Editing a minibinder against an archaeal peptidyl-tRNA hydrolase

The target was an archaeal peptidyl-tRNA hydrolase: MSELKQVILVNMELGMSRGKIAAQVAHAAVEASLLSINRKEFSEWRKRGMKKIVLKCPDLKILLETHREAKREKLITYLVTDAGRTEIPSGSKTALAIGPDTPIKIDKVTKDFKFL

The starting minibinder was: MSPQERSIEELFDELERLAETEEERREVRVLRAAFRRWMGGGGAPVTEEEAEVVRRMARRLGIEVDEDNLLEEAALLAFDLYDELKERARAAQ

Backbone model:
């Protein structure tokens, strides 16, 4: 079995600064991990170094389609909503975390995105 | 209107063009309203009438919905409905 991973997509359409992106990615990673806390995939991922892959998502439509596909595949997924107190509108969907899980399952949903 | 809101409103406009029945037009209206509430931070939950539309649509589409999160489920069903109506339109050509 290949190394388990958590994938985080960033909504590039929003034009977030590097610091904002980092904060949103961190938020997504924490929440997806909390949702996964009792799964065997989480335990294995944590033991093996907690590999994370951060990818560019071009816009909201593709971000939401990917979120829906991840739910259909029964993957853990968390969509970050920003409060809008900073550089972007309230309610913006900024990042999407998927997993941690096996590459076979995650790649079905995420294989066509470029690395951040 | 933000770029992200524009692309999604275009999806609902296309759904309206693809809808052929009164039930489908009602479905599109319910999903658009749910999406706008969900994007606005979650607002009011779906009404009982809206929930019935969402559940019937989900059963027709073969989709299991999270009853504890019907607003998000309704918003995301737009993508499933689009796939169904788009495929129907393609098959009719």
């Amino acid at each position: 079995m290949s190394e388990l991973k958590q994938v985080i997509l960033v909504n590039m359409e929003l034009g977030m600064s590097r610091g904002k992106i980092a904060a949103q990615v961190a938020h997504a990673a924490v929440e997806a991990s909390l949702l996964s806390i009792n799964r065997k995939e989480f335990s294995e991922w944590r033991k093996r170094g907690m590999k994370k892959i951060v990818l560019k998502c071009p816009d909201l439509k593709i971000l939401l389609e990917t979120h829906r596909e991840a739910k259909r595949e029964k993957l853990i997924t968390y969509l970050v909503t920003d409060a809008g107190r900073t550089e972007i509108p309230s309610g913006s969907k900024t990042a999407l975390a998927i997993g941690p899980d096996t590459p076979i399952k995650i790649d079905k949903v995420t294989k066509d995105f470029k690395f951040l | 209107m933000s770029p992200q809101e524009r692309s999604i409103e275009e999806l609902f406009d296309e759904l309206e063009r693809l809808a052929e029945t009164e039930e489908e037009r009602r479905e599109v209206r319910v999903l658009r309203a749910a999406f706008r509430r969900w994007m606005g931070g979650g607002g009011a939950p779906v009404t009982e009438e809206e929930a019935e539309v969402v559940r019937r649509m989900a059963r027709r589409l073969g989709i299991e919905v999270d009853e504890d999160n019907l607003l998000e489920e309704a918003a995301l069903l737009a993508f499933d409905l689009y796939d169904e109506l788009k495929e129907r339109a393609r098959a009719a050509q």

All structures and binding effects described here were computed, and none was measured.

The first variant carried F79K, in the binder's fourth helix, where Phe79 lay against the target's Leu64 and Glu65. In the prediction, F79K appeared to impair binding. Lysine still touched Glu65, but both it and the binder's Phe35 lost contact with Leu64. A charged side chain was probably a poor cover for that nonpolar residue.

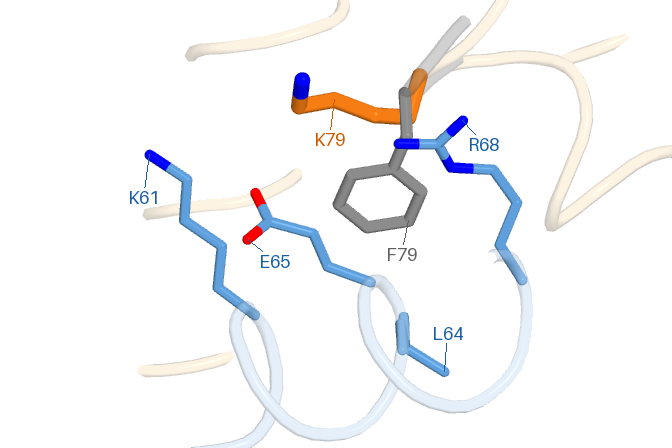
F79K near the target's Lys61, Leu64, Glu65 and Arg68, with the old side chain gray, the new one orange and target residues blue. These views use one predicted model apiece and draw its polar contacts as dashes; only those that persist from model to model count as bonds in the text.

M39I changed a methionine in the binder's second helix that rested on the target's Leu60 and Lys93. Once it was made, predicted binding stayed about level with that of the parent sequence, the best design so far. Isoleucine reached the same residues, so a branched hydrophobic side chain seemed to serve equally well. The edit was not kept.

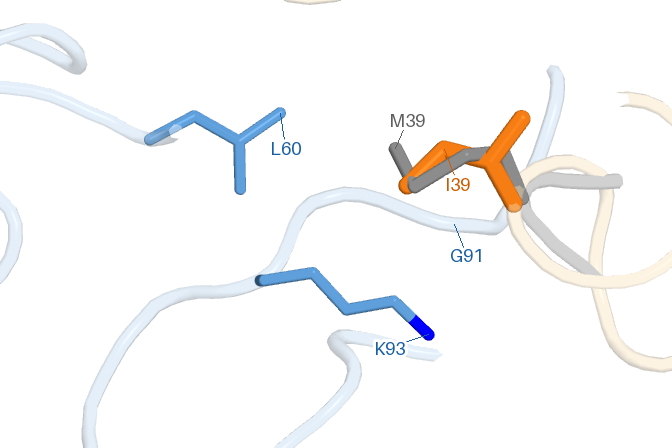
M39I with the target's Leu60, Gly91 and Lys93.

D80E lengthened an acid in the fourth helix that formed salt bridges with the target's Arg68 and Arg72. It had little effect on predicted binding and was set aside. The binder shifted, and Glu80 gave up both arginines to sit near the like-charged Glu65 of the target. New contacts elsewhere, including a salt bridge from the binder's Asp66 to the target's Lys71, may have compensated.

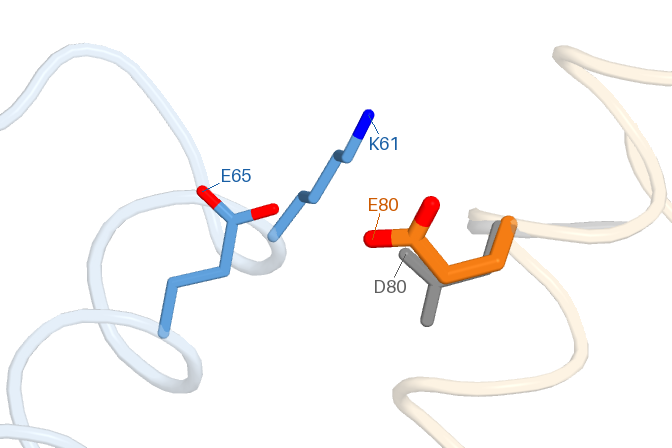
D80E with the target's Lys61 and Glu65, the old binder superimposed on the new pose.

E64Y replaced a binder loop glutamate that paired with the target's Lys74. It appeared to leave modelled binding about the same, and the parent sequence stood. Tyrosine found no lasting partner, while the binder's Asp83 replaced its Glu73 in pairing with the target's Arg68. The loop's salt bridge seemed dispensable.

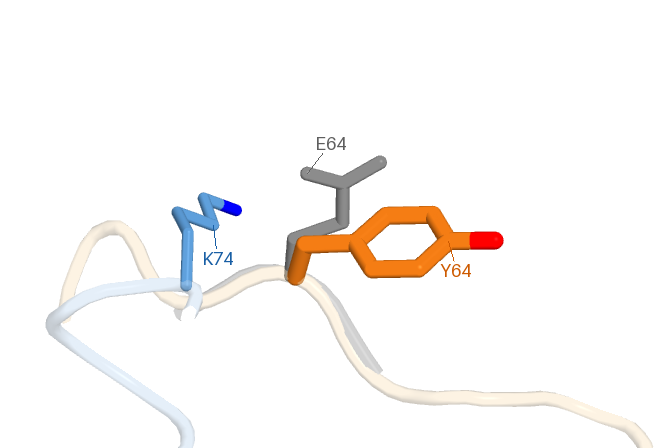
E64Y with the target's Lys74.

D83G removed a side chain in the fourth helix that only grazed the target's Arg72. With this edit, the predicted interaction was preserved. Glycine made no stable contact, but there had probably been little to lose. The edit was not adopted.

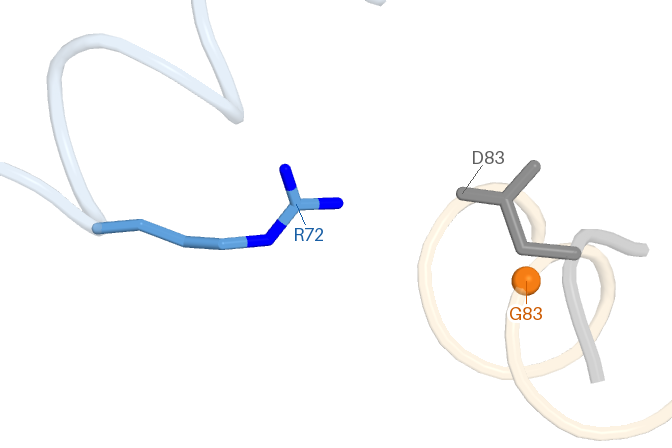
D83G with the target's Arg72.

G43D added a charge at a binder loop glycine that had no regular contact with the target. It made little difference to computed binding and was dropped. Aspartate also stayed clear of the target, although the binder shifted. Its Phe35 moved from the target's Leu64 to Leu60, its Asp66 paired with Lys71 and its Phe79 met Lys61, while its Ile8 and Met39 lost contacts. These changes apparently balanced out.

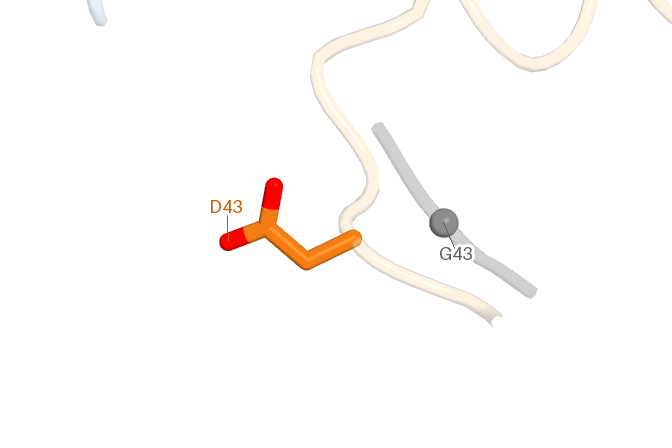
G43D, with the old binder superimposed on the new pose and no target residue near enough to show.

E72D shortened a glutamate in the fourth helix that hydrogen-bonded to the target's His67 and formed a salt bridge with its Lys71. The edit appeared to weaken predicted binding and was rejected. The binder shifted, and aspartate lost His67 and only brushed Lys71. The charge was unchanged, so the likely problem was reach: aspartate is one methylene group shorter.

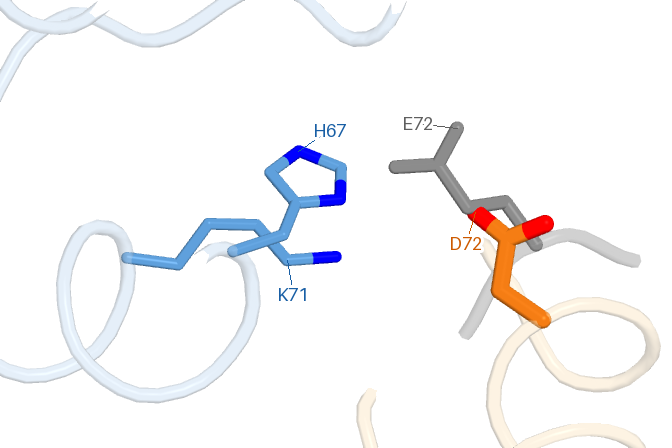
E72D with the target's His67 and Lys71.

F79P put proline in place of the binder phenylalanine that lay on the target's Leu64 and Glu65. Once it was made, the modelled interaction was undermined, and the parent sequence stayed. Like lysine, proline touched Glu65 but left Leu64, as did the binder's Phe35. Proline was probably too compact to cover the leucine, and its lack of a backbone amide hydrogen may also have strained the helix.

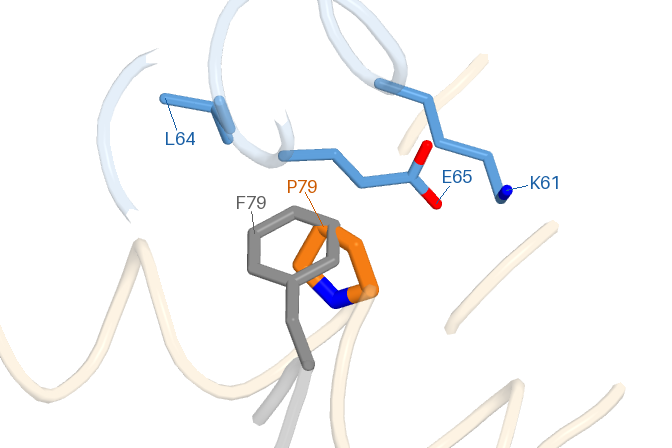
F79P with the target's Lys61, Leu64 and Glu65.

G42P changed a binder loop glycine that made no consistent contact with the target. It improved predicted binding and became part of the parent sequence. Proline did not engage the target either. The binder's Phe35 moved from the target's Leu64 to Leu60, its Asp66 paired with Lys71 and its Phe79 met Lys61, while its Ile8 and Met39 lost contacts. G43D had produced the same changes without benefit, so they did not explain the gain. Proline may have helped by stiffening a glycine-rich loop.

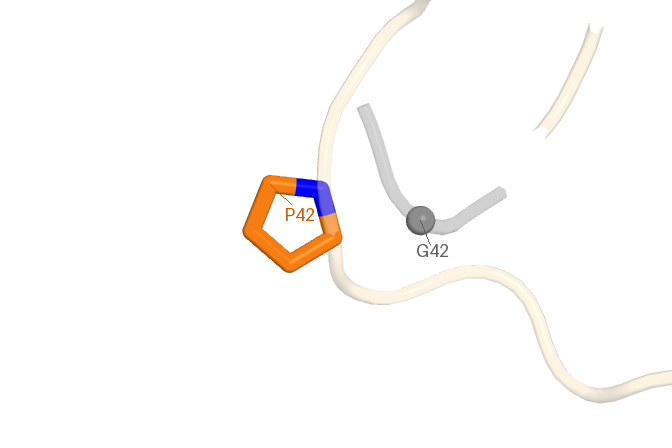
G42P, with no target residue near enough to show.

E72R reversed the charge of the binder glutamate that engaged the target's His67 and Lys71. It appeared to impair predicted binding severely and was discarded. No reliable arrangement of the complex emerged, so new contacts could not be read. Arginine would have brought a positive charge toward Lys71 and removed the acidic partner of His67, either of which could have been costly.

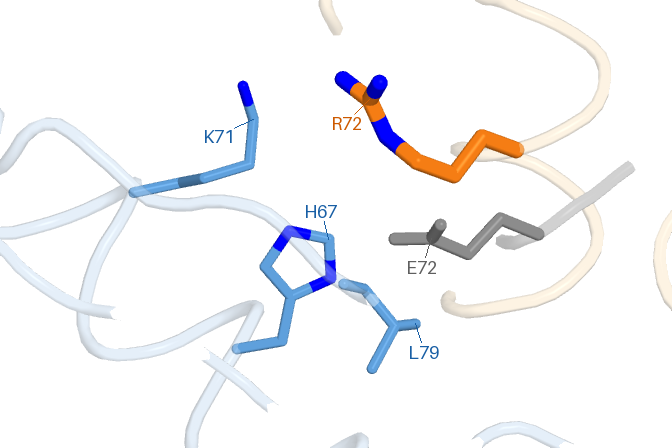
E72R with the target's His67, Lys71 and Leu79.

M39R introduced a charge at the binder's Met39, which in this parent sequence touched only the target's Lys93. After the edit, the computed interaction was about as strong as before, and methionine was retained. Arginine lay against the target's Gly91 instead, and the binder's Glu72 and Asp80 lost salt bridges to Lys71 and Arg68. The position seemed open enough to accommodate a long, charged side chain.

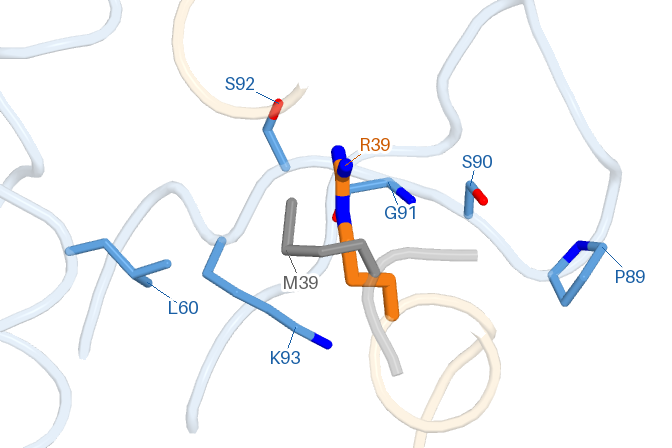
M39R with the target's Leu60, Pro89, Ser90, Gly91, Ser92 and Lys93.

M39F placed an aromatic ring at the same methionine, next to the target's Lys93. It had no clear effect on predicted binding and was not kept. The binder shifted, and phenylalanine contacted the target's Leu60 and Lys93, with a backbone hydrogen bond to the latter. Meanwhile the binder's Phe35 left Leu60 and its Leu76 left Leu64, so the added packing may simply have replaced what was lost.

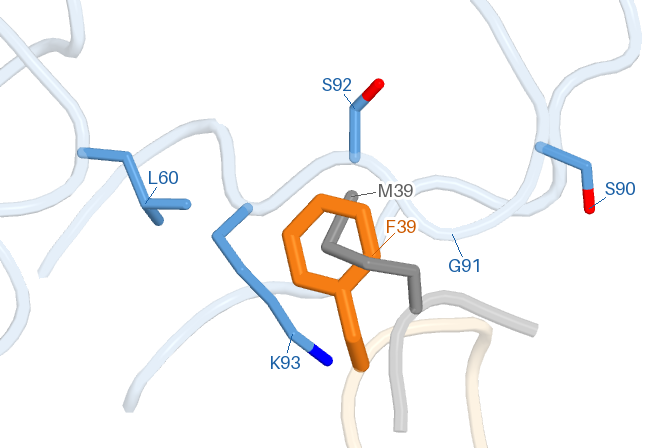
M39F with the target's Leu60, Ser90, Gly91, Ser92 and Lys93.

W38Q replaced a tryptophan in the second helix that nestled against the target's Leu64, Leu79 and Lys93. In the model, it appeared to impair binding drastically, and it was rejected. The binder could no longer be placed with confidence. Tryptophan's broad ring can cover leucines and the aliphatic stem of a lysine together, which a smaller, polar glutamine probably could not do.

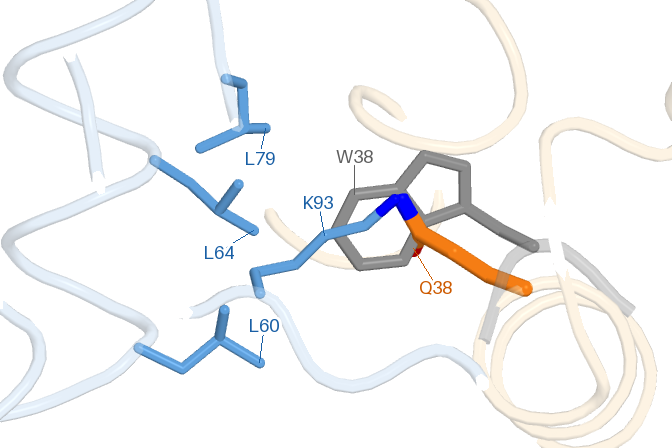
W38Q with the target's Leu60, Leu64, Leu79 and Lys93.

F79L changed the binder's Phe79, which had rested on the target's Lys61 since G42P. Once it was made, the predicted interaction was strengthened, and the edit joined G42P in the parent sequence. Leucine settled on the target's Leu64 and Glu65, and the binder's Ile8 and Met39 regained Lys61 and Leu60, respectively. The gain came despite lost salt bridges, including that between the binder's Glu72 and the target's Lys71. Leucine probably offered the nonpolar cover that lysine and proline had not, with a better fit than phenylalanine in this parent sequence.

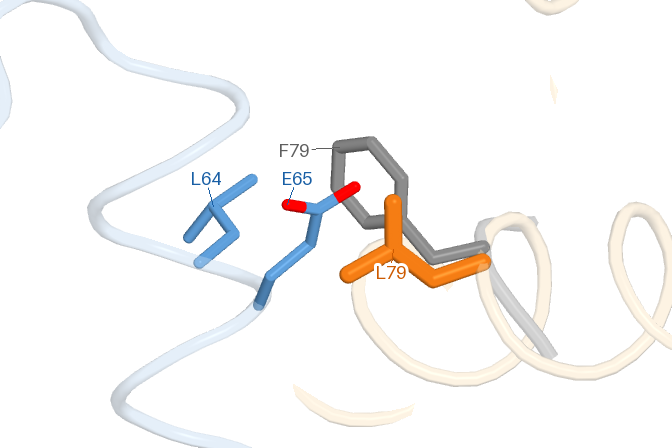
F79L with the target's Leu64 and Glu65, the old binder superimposed on the new pose.

E5P altered a loop glutamate just before the binder's first helix, with no persistent target contact. It improved predicted binding and was carried forward with G42P and F79L. Proline only skimmed the target's Lys61, while the binder's Gln4 lost Leu60 and Ser92 and its Glu73 lost Lys71. These contacts did not account for the gain. Proline often suits the start of a helix and may have steadied this end of the binder.

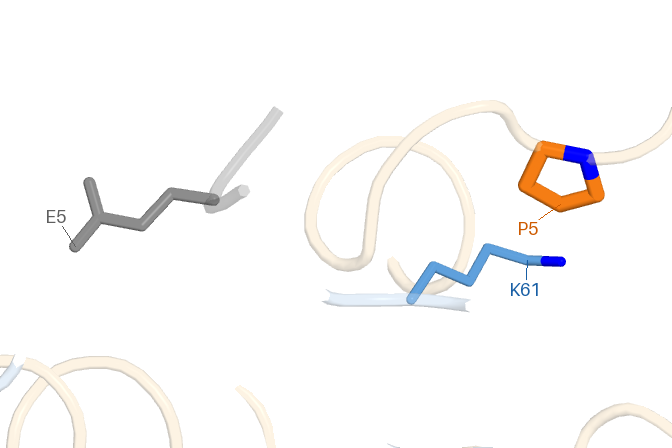
E5P with the target's Lys61, the old binder superimposed on the new pose.

W38E put an acid in place of the binder's Trp38, which lay against the target's Leu64, Leu79 and Lys93 and also made a backbone hydrogen bond to Lys93. It appeared to weaken modelled binding greatly and was discarded. As with glutamine, the prediction gave no trustworthy complex. Any attraction to Lys93 was probably too small to repay losing the ring and placing a charge beside leucines.

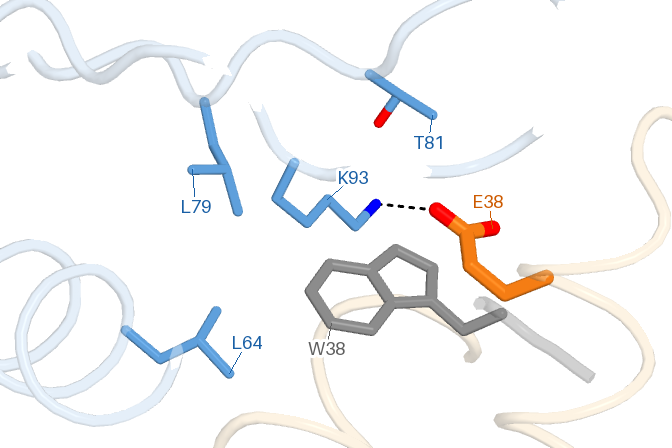
W38E with the target's Leu64, Leu79, Thr81 and Lys93.

E72D was tried again, now in a parent sequence whose Glu72 held only the hydrogen bond to the target's His67. With the edit in place, the predicted interaction was undermined, so glutamate stayed. Aspartate had no stable target contact, and the binder's Asp83 lost its salt bridge to the target's Arg72. Since Glu72 had no salt bridge to lose this time, the result suggested that reaching His67 was its main contribution.

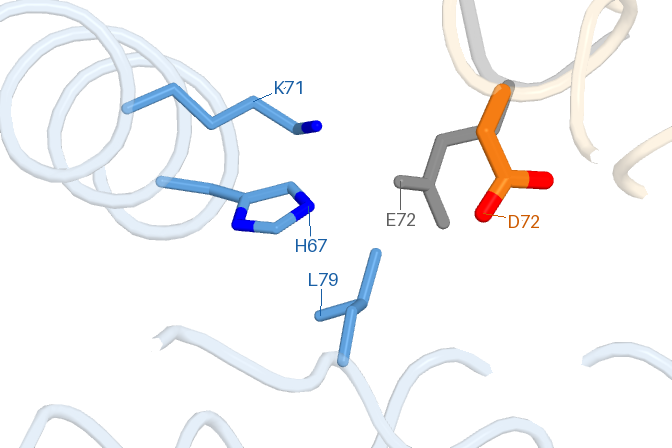
E72D with the target's His67, Lys71 and Leu79.

D83Q neutralized the binder's Asp83, which in this parent sequence formed a salt bridge with the target's Arg72. It had little effect on predicted binding and was not adopted. Glutamine made no lasting contact. Together with D83G, this suggested that the position contributed little, perhaps because exposed ion pairs compete with water.

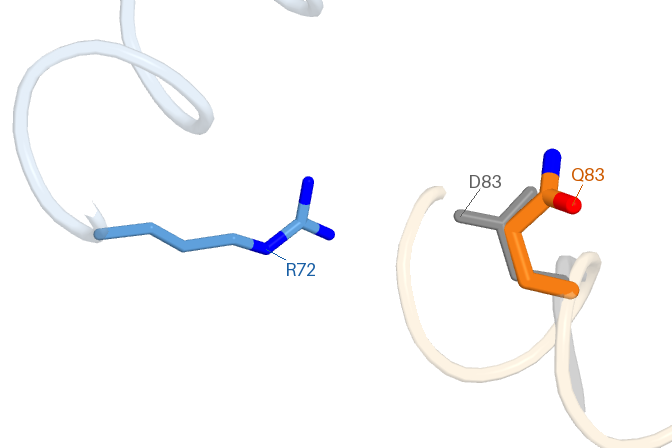
D83Q with the target's Arg72.

The best design combined E5P, G42P and F79L. It was predicted to bind far better than the starting design, with a confidently modelled interface.

Its sequence was: MSPQPRSIEELFDELERLAETEEERREVRVLRAAFRRWMGGPGAPVTEEEAEVVRRMARRLGIEVDEDNLLEEAALLALDLYDELKERARAAQ

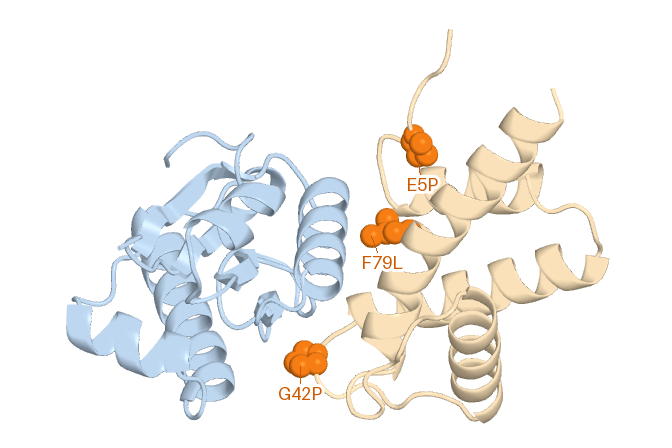
The final complex, with the target pale blue, the binder pale orange and side chains that differ from the start as orange spheres.

Overall, the predictions favored a binder that covered the target's nonpolar patch around Leu60, Leu64 and Leu79. They favored the large ring of tryptophan at binder position 38, against the target's Leu64, Leu79 and Lys93, and leucine at binder position 79, against Leu64 and Glu65. The binder's Ile8, Phe35 and Leu76 added to this packing but were never edited. The key polar residue was the binder's Glu72, long enough to hydrogen-bond to the target's His67.

The binder's Glu73 and Asp80 complemented the target's Arg68, and Asp80 also its Arg72, although individual salt bridges often came and went at little predicted cost. Binder positions 39, 43, 64, 80 and 83 tolerated the replacements tried. Proline was favored at loop positions 5 and 42, possibly for its rigidity. The changes to avoid, according to the predictions, were a smaller polar or acidic residue at binder position 38, a shorter acid or a positive charge at 72, and lysine or proline at the helical position 79.